# Mutating a minibinder against a YCII-related domain-containing protein

The target is a YCII-related domain-containing protein from Boletales, or possibly one domain of it: MSANSELSKFVVWAPDCTDEGALARRLAVRSSHLENANMLSKQGIVRTAGGVLTPDSADAAPSHRKFFGSCLIFEADSLEAVRQHVEEDVYYKTGVWDKEKLLILPILIATGLPPVVPS

The starting design is an 81-residue minibinder: GVSRADLRRFLRFLAREGGTSEEDFERLHEEEYERLQRKKITNEDFERLLAELEKTGAESPRDKFDAFQKITEKVAAEKNQ

Here is the predicted structure of the unmutated complex.
């Protein structure tokens, strides 16, 4: 890799599937998803990420919160590199994320990102 | 309908293999119980679901749970014919 190469940043907007089994699928594999996300975070590839909640979840008790999807910020050499990580994610493979609605887009970060924290 | 206890034992078996946290497991159990109730799955249907799941040969917790949900939809559809 060139010493002057700069990694680009990408947003992944990944809405969940909306069938009645989707939340259960998310919960069933969430530990595996988080393990992968944590691994990529330690490598500086996932810069920040979170589960996106439905609007009515802001006023709901934790046991009644519903997920709209996921949002992640990647730092990688290319969009194709990000796509590979997304497609290897258990949420993609098991149909937690709606593949039809998933977006991967370059993003210009205006206000900074959390520092990369090695394990 | 399927008893909460029977479903919990089955889901606990899958969740233990997959490393699911206790908090996530409790929510998973409630969501699946309610789904099965809405589809009017009986204990007899549940035993059939488990037998069909065994036939799939699914090994990972992810694959087993995916198969379980798909078989549930199949059984529910057959009851409504």
């Amino acid at each position: 890799m060139s010493a002057n190469s700069e990694l680009s940043k990408f947003v992944v907007w990944a809405p969940d599937c909306t069938d009645e089994g989707a939340l259960a699928r998310r919960l069933a594999v969430r530990s595996s998803h988080l393990e992968n996300a944590n691994m990529l975070s330690k490598q500086g590839i996932v810069r920040t990420a979170g589960g996106v909640l439905t609007p009515d979840s802001a006023d709901a008790a934790p046991s009644h919160r519903k997920f709209f999807g996921s949002c992640l910020i990647f730092e990688a050499d290319s969009l194709e590199a990000v796509r590979q990580h997304v497609e290897e994610d258990v949420y993609y493979k098991t149909g937690v994320w709606d593949k039809e609605k998933l977006l991967i887009l370059p993003i210009l970060i205006a206000t900074g990102l959390p520092p990369v924290v090695p394990s | 309908g399927v008893s909460r206890a029977d479903l919990r034992r089955f889901l606990r078996f899958l969740a233990r293999e997959g490393g699911t946290s206790e908090e996530d497991f409790e929510r998973l159990h409630e969501e699946e119980y309610e789904r099965l109730q809405r589809k009017k799955i009986t204990n007899e249907d549940f035993e059939r679901l488990l037998a069909e799941l065994e036939k799939t040969g699914a090994e990972s917790p992810r694959d087993k749970f995916d198969a379980f949900q798909k078989i549930t939809e199949k059984v529910a559809a057959e009851k409504n014919q």

Every structure and every shift in binding described here is a computational prediction, and none has been checked by measurement.

1. Does F65L leave binding intact? No, it is predicted to impair binding. In the starting design, F65 on the binder's fourth helix rests against the target's A24, R25 and A28. The mutant cannot be placed reliably on the target, so its contacts are unknown. Leucine is also hydrophobic, but it may cover this patch less well than a flat aromatic ring does. F65 stays.

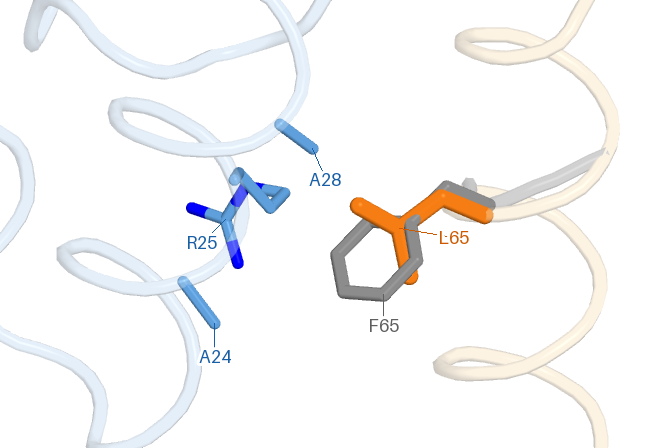
F65L laid onto the earlier design's pose, with the old side chain in gray, the new one in orange and target residues A24, R25 and A28 in blue. Throughout, dashed lines are the polar contacts of just the one model drawn; the discussion ignores those that don't recur across predictions.

2. Does the E32I mutant show enhanced affinity over the starting design? No, its predicted affinity is diminished. E32, on the binder's second helix, lies against the target's A24. Isoleucine might seem a natural partner for alanine, yet no dependable bound arrangement emerges. Perhaps a side chain that branches so near the backbone fits less easily than flexible glutamate. The mutation is dropped.

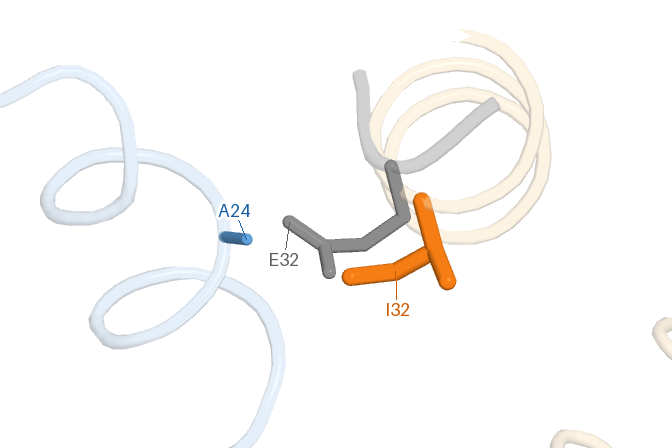
E32I beside target residue A24.

3. Is D66V expected to be affinity-enhancing or affinity-reducing? It is expected to be enhancing. D66, on the binder's fourth helix, has no lasting contact with the target, whereas valine settles against the target's T94. Threonine offers a methyl group, so the gain plausibly comes from replacing a charge with a small nonpolar contact. This mutant becomes the best design so far.

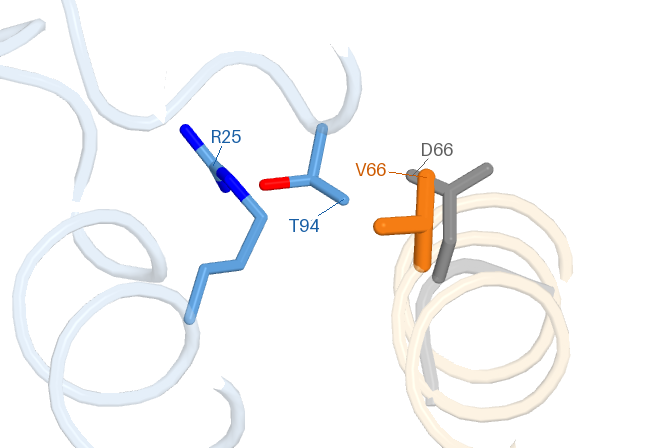
D66V with target residues R25 and T94.

4. With G19N added, is binding to the target tightened or loosened? Tightened, according to the prediction. This binder loop position hydrogen-bonds through its backbone to the target's S31 both before and after, while the neighboring binder residue G18 loses its own backbone bond to S31. These contacts do not explain the gain. G19N is carried forward with D66V.

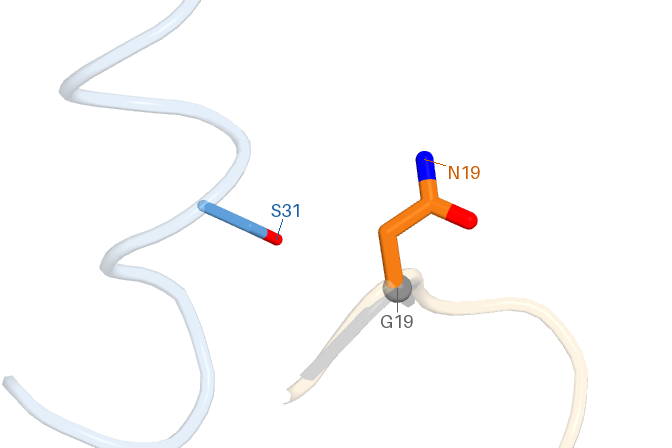
G19N next to target residue S31.

5. Does F13K strengthen how the binder holds onto the target? No, computed binding stays roughly where it was. Position 13 is on the binder's first helix, where neither phenylalanine nor lysine keeps in contact with the target. Elsewhere, the binder's E73 no longer sits near the like-charged target residue E20, with no evident benefit. The best design so far is unchanged.

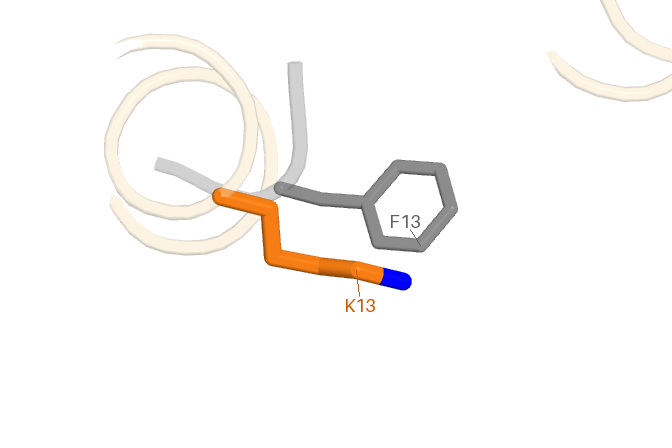
F13K, with no target residue close enough to be drawn.

6. Does D24R leave binding intact? No, it is predicted to impair binding severely. D24, on the binder's second helix, leans on the target's L27 and forms a salt bridge with the target's R30. The mutant has no trustworthy bound structure, but the likely problem is that arginine replaces an attractive pair with two bulky positive side chains. D24 is retained.

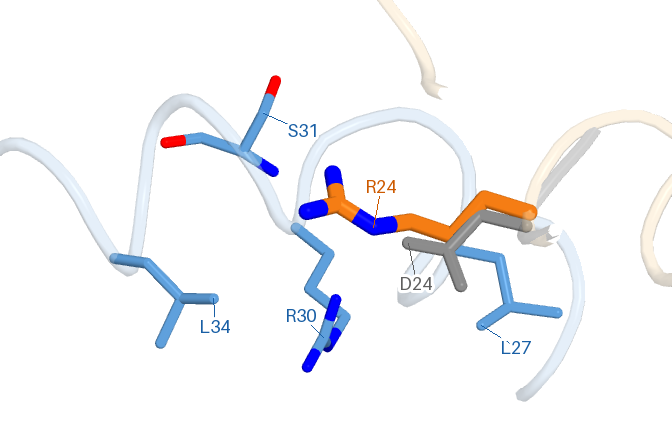
D24R laid onto the earlier design's pose, with target residues L27, R30, S31 and L34.

7. Does the L28K mutant show enhanced affinity over the best design so far? No, its modelled affinity is greatly diminished. The binder's L28, on the second helix, nestles among the target's A24, L27 and A28, all of them nonpolar. With lysine there, the complex cannot be modelled with confidence. Burying a charge in this patch probably costs its contact with water and returns little, and the mutation is discarded.

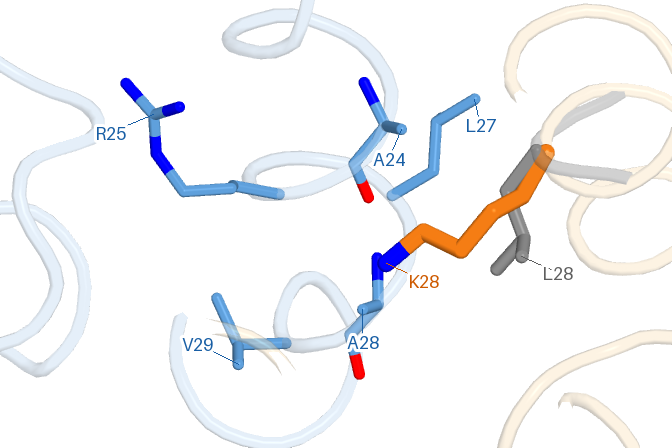
L28K overlaid on the earlier design's pose, with target residues A24, R25, L27, A28 and V29.

8. Is F65W expected to raise affinity or reduce it? It is expected to reduce it sharply. In the best design so far, the binder's F65 lies against the target's A24 and R25, while the tryptophan mutant's placement is uncertain. Since the smaller leucine also loses ground, the site seems to need a particular size and shape as well as hydrophobicity. Phenylalanine stays.

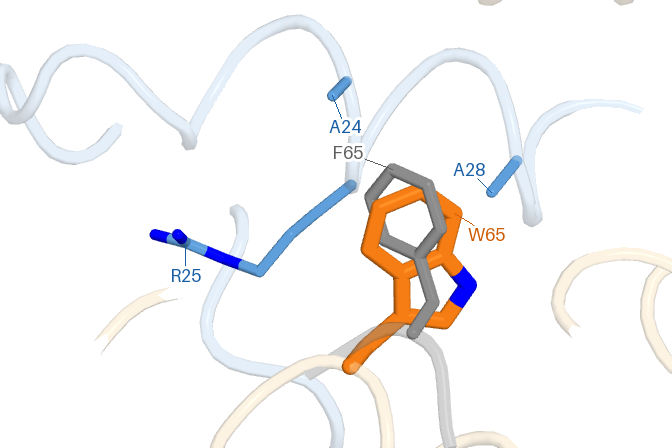
F65W with target residues A24, R25 and A28.

9. With K39H, is binding tightened or loosened? Seemingly neither, as modelled. K39, on the binder's second helix, forms a salt bridge with the target's E20. Histidine instead hydrogen-bonds to that glutamate and rests against it. One polar interaction may simply stand in for another, and the best design so far keeps its lysine.

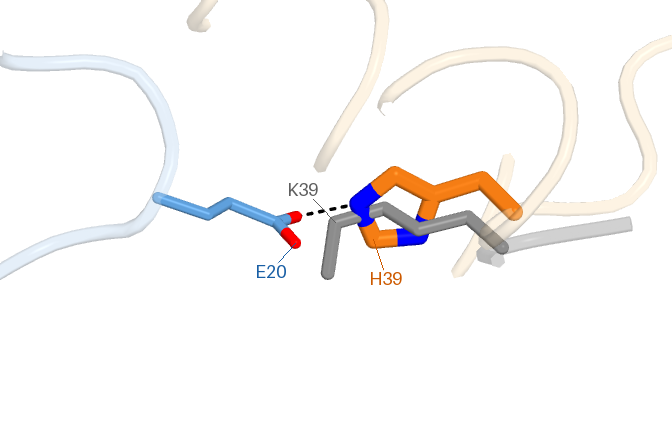
K39H beside target residue E20.

10. Does E23R strengthen the binder's hold on the target? No, predicted binding gets much weaker. E23, on the binder's second helix, only grazes the target's P62, and the mutant yields no reliable complex. So faint a contact does not account for so large a loss. Arginine's length or positive charge may be unwelcome near the target loop that carries R65 and K66. The mutation is left behind.

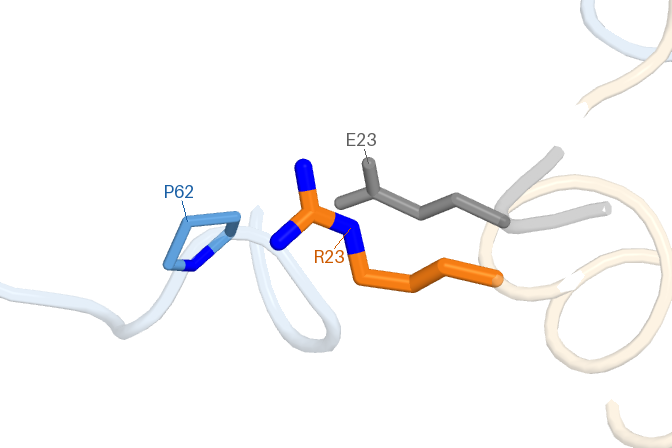
E23R laid onto the earlier design's pose, near target residue P62.

11. Does Q69W leave binding intact? No, computed binding suffers badly. Q69, on the binder's fourth helix, fits against the target's G21 and R25, hydrogen-bonding to the backbone of G21 and also to R25. Where the mutant would sit is unclear. A glutamine amide can both donate and accept hydrogen bonds, and tryptophan's large ring probably cannot reproduce that arrangement so close to the target's backbone. Q69 is kept.

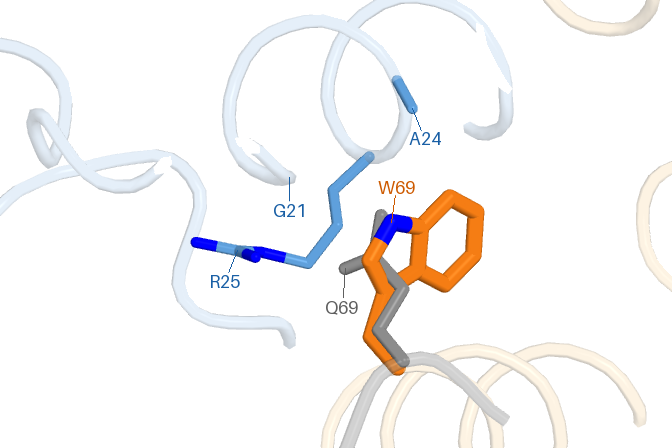
Q69W with target residues G21, A24 and R25.

12. Does the R27Q mutant show higher affinity than the best design so far? No, the two are predicted to be comparable. The binder's R27, on the second helix, lies along the target's L27, S63 and H64 and hydrogen-bonds to the backbones of target S63 and R65. Glutamine keeps the L27 and S63 contacts and the bond to R65. Elsewhere, binder E23 settles against target P62 and binder E31 gains a salt bridge with target K66, while binder T20 loses a hydrogen bond to the backbone of target A28. Gains and losses appear to cancel, and R27 stays.

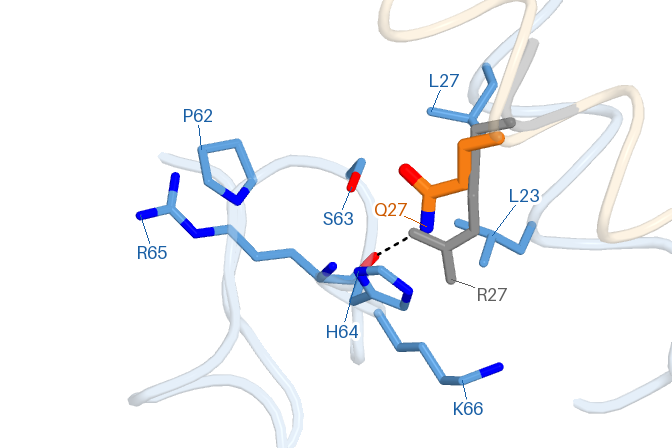
R27Q among target residues L23, L27 and P62 through K66.

13. Is L28F expected to be affinity-enhancing or affinity-reducing? It is expected to be strongly reducing. The binder's leucine fits against the target's A24, L27 and A28, and the phenylalanine mutant finds no convincing placement. This mutation keeps the position nonpolar, so the loss suggests that shape matters too, with little room for a wider, rigid ring. It is not adopted.

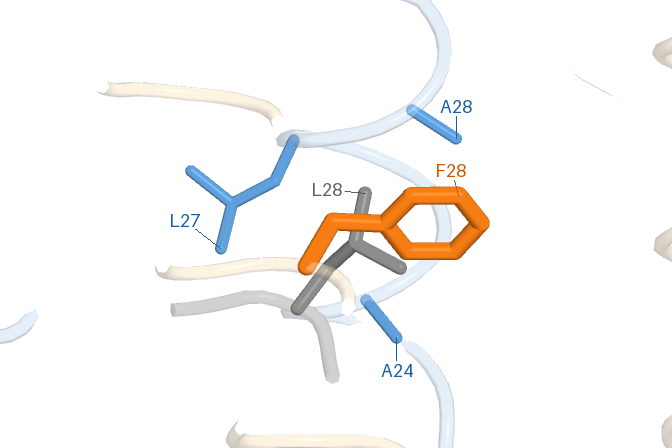
L28F with target residues A24, L27 and A28.

14. With L28E, is binding to the target tightened or loosened? Loosened a great deal, going by the prediction. Glutamate puts a negative charge where the binder's leucine meets the target's A24, L27 and A28, and again the bound structure is unresolved. With both charges and a larger ring all faring poorly, this patch appears to want an aliphatic side chain of about leucine's size. L28 remains.

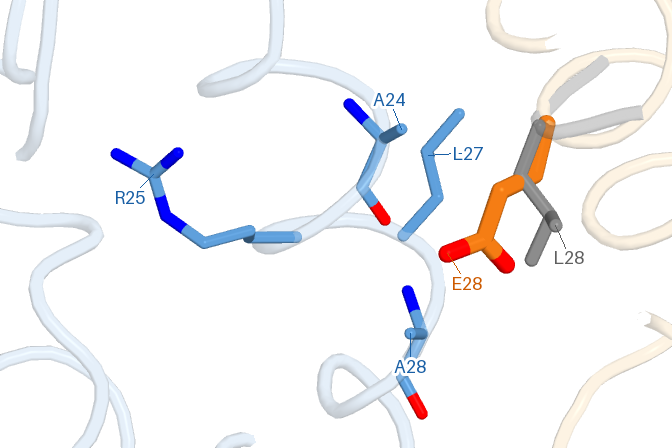
L28E overlaid on the earlier design's pose, with target residues A24, R25, L27 and A28.

15. Does R62A strengthen how the binder holds onto the target? Yes, it is predicted to strengthen binding. R62, on the binder's fourth helix, presses against the target's V90 and T94, whereas alanine only brushes those two and V29. Reduced contact does not itself explain a gain. Possibly a long, charged side chain costs more to hold against this largely nonpolar surface than it gives back, and alanine also suits a helix. R62A joins D66V and G19N in the best design so far.

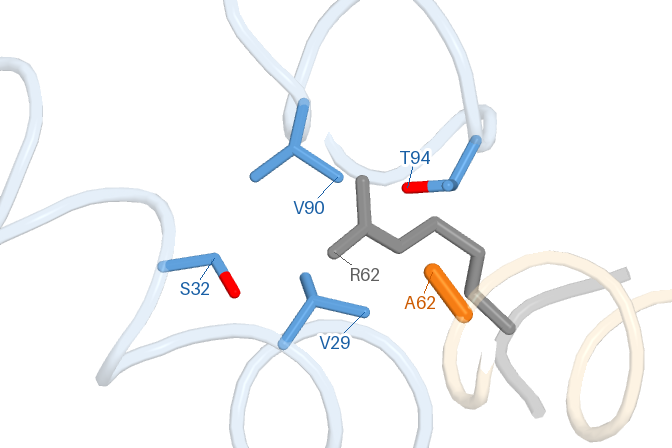
R62A with target residues V29, S32, V90 and T94.

16. Does F13K, now made alongside R62A, leave binding intact? Yes, and it improves predicted binding. As before, neither residue at this position on the binder's first helix makes a persistent contact with the target, so the interface offers no explanation. The same mutation is neutral in mutant 5, which suggests that its computed effect depends on the rest of the sequence or varies between predictions. This time F13K is carried forward.

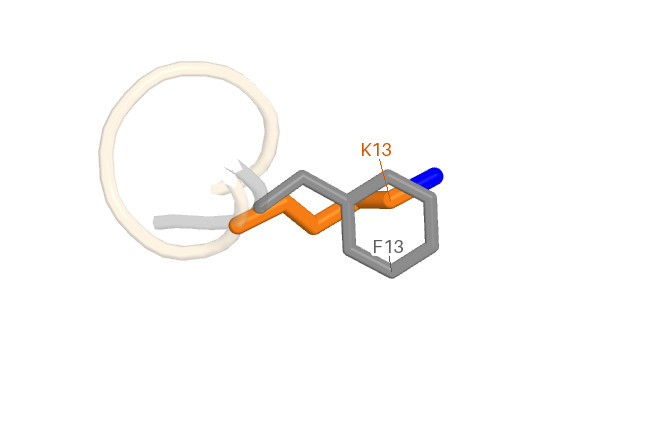
F13K, with no target residue near enough to appear.

17. Does the Q69T mutant show enhanced affinity over the best design so far? No, its computed affinity is far lower. The binder's Q69 contacts and hydrogen-bonds to both G21 and R25 of the target, but threonine makes only glancing contact with R25. Binder G18 regains its backbone bond to target S31, evidently without making up the difference. Threonine is polar but probably too short, so together with Q69W this points to a need for glutamine's reach and slim amide. Q69 stays.

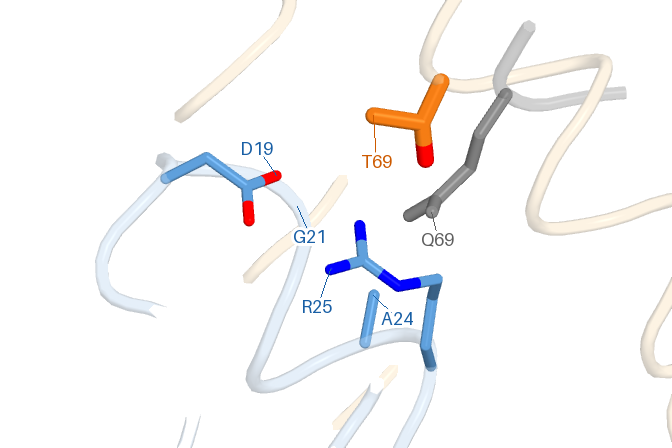
Q69T with target residues D19, G21, A24 and R25.

18. Is E23Q expected to enhance affinity or reduce it? It is expected to do neither. Glutamate and glutamine at this binder position both just skim the target's P62 and S63. The negative charge therefore seems dispensable, and the loss with E23R more likely comes from what arginine adds than from what it replaces. The best design so far keeps E23.

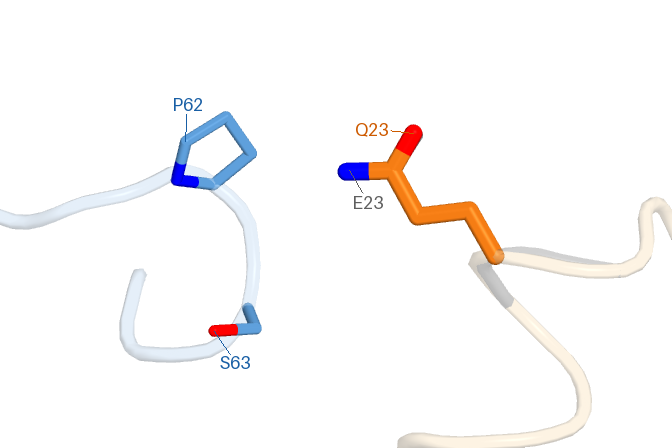
E23Q near target residues P62 and S63.

19. With R27Q, on a design that now includes R62A and F13K, is binding tightened or loosened? Neither, by the look of the prediction. Glutamine still meets the target's L27 and bonds to the backbone of target R65, but gives up arginine's contacts with target S63 and H64, including the backbone bond to S63. The binder's E31 again picks up a salt bridge with the target's K66, which may compensate. The mutation is not kept.

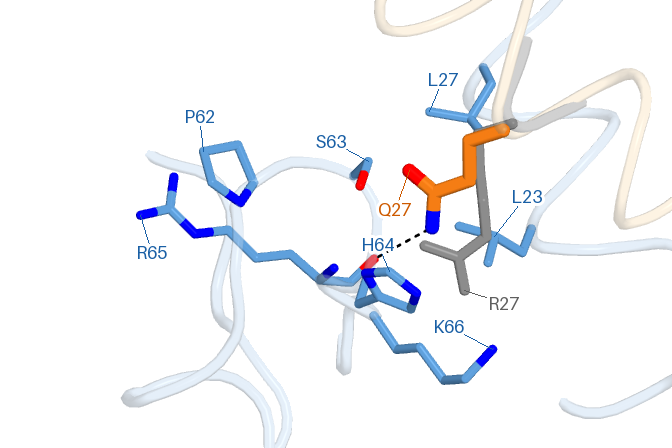
R27Q with target residues L23, L27 and P62 through K66.

The best design overall is mutant 16, which carries F13K, G19N, R62A and D66V and is predicted to bind far better than the starting design. Its sequence is: GVSRADLRRFLRKLAREGNTSEEDFERLHEEEYERLQRKKITNEDFERLLAELEKTGAESPADKFVAFQKITEKVAAEKNQ

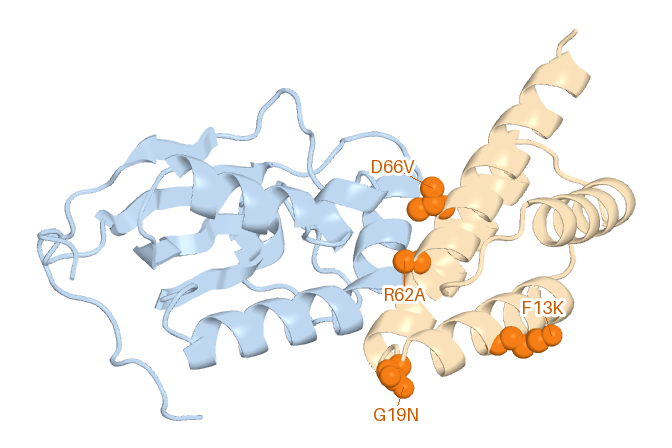
The whole final complex, with the target in pale blue, the binder in pale orange and the side chains that differ from the start as orange spheres.

So what does this target want from a binder? The predictions favor a close fit to the target helix running through G21, A24, R25, L27 and A28. On the binder, that means leucine at 28 for the nonpolar patch, phenylalanine at 65 against the same helix, and glutamine at 69 to hydrogen-bond with target G21 and R25. They also favor aspartate at binder position 24, opposite target R30, and glutamate over isoleucine at binder position 32.

Around that core, the predictions prefer small nonpolar side chains near the target's V90 and T94, namely alanine at binder position 62 and valine at 66. The polar edges are more forgiving. Binder position 27 reaches the backbone of the target's loop with either arginine or glutamine, and position 39 accepts lysine or histidine, while the binder's R35 and R38 engage the target's E20. Binder N19 and K13 are favored in the final design for reasons the contacts do not reveal.

The binder changes that the predictions most strongly disfavor are a charge or an aromatic ring at 28, tryptophan at 65 or 69, the shorter threonine at 69, and arginine in place of the acidic residues at 23 and 24. Shrinking F65 to leucine carries a smaller but clear predicted cost.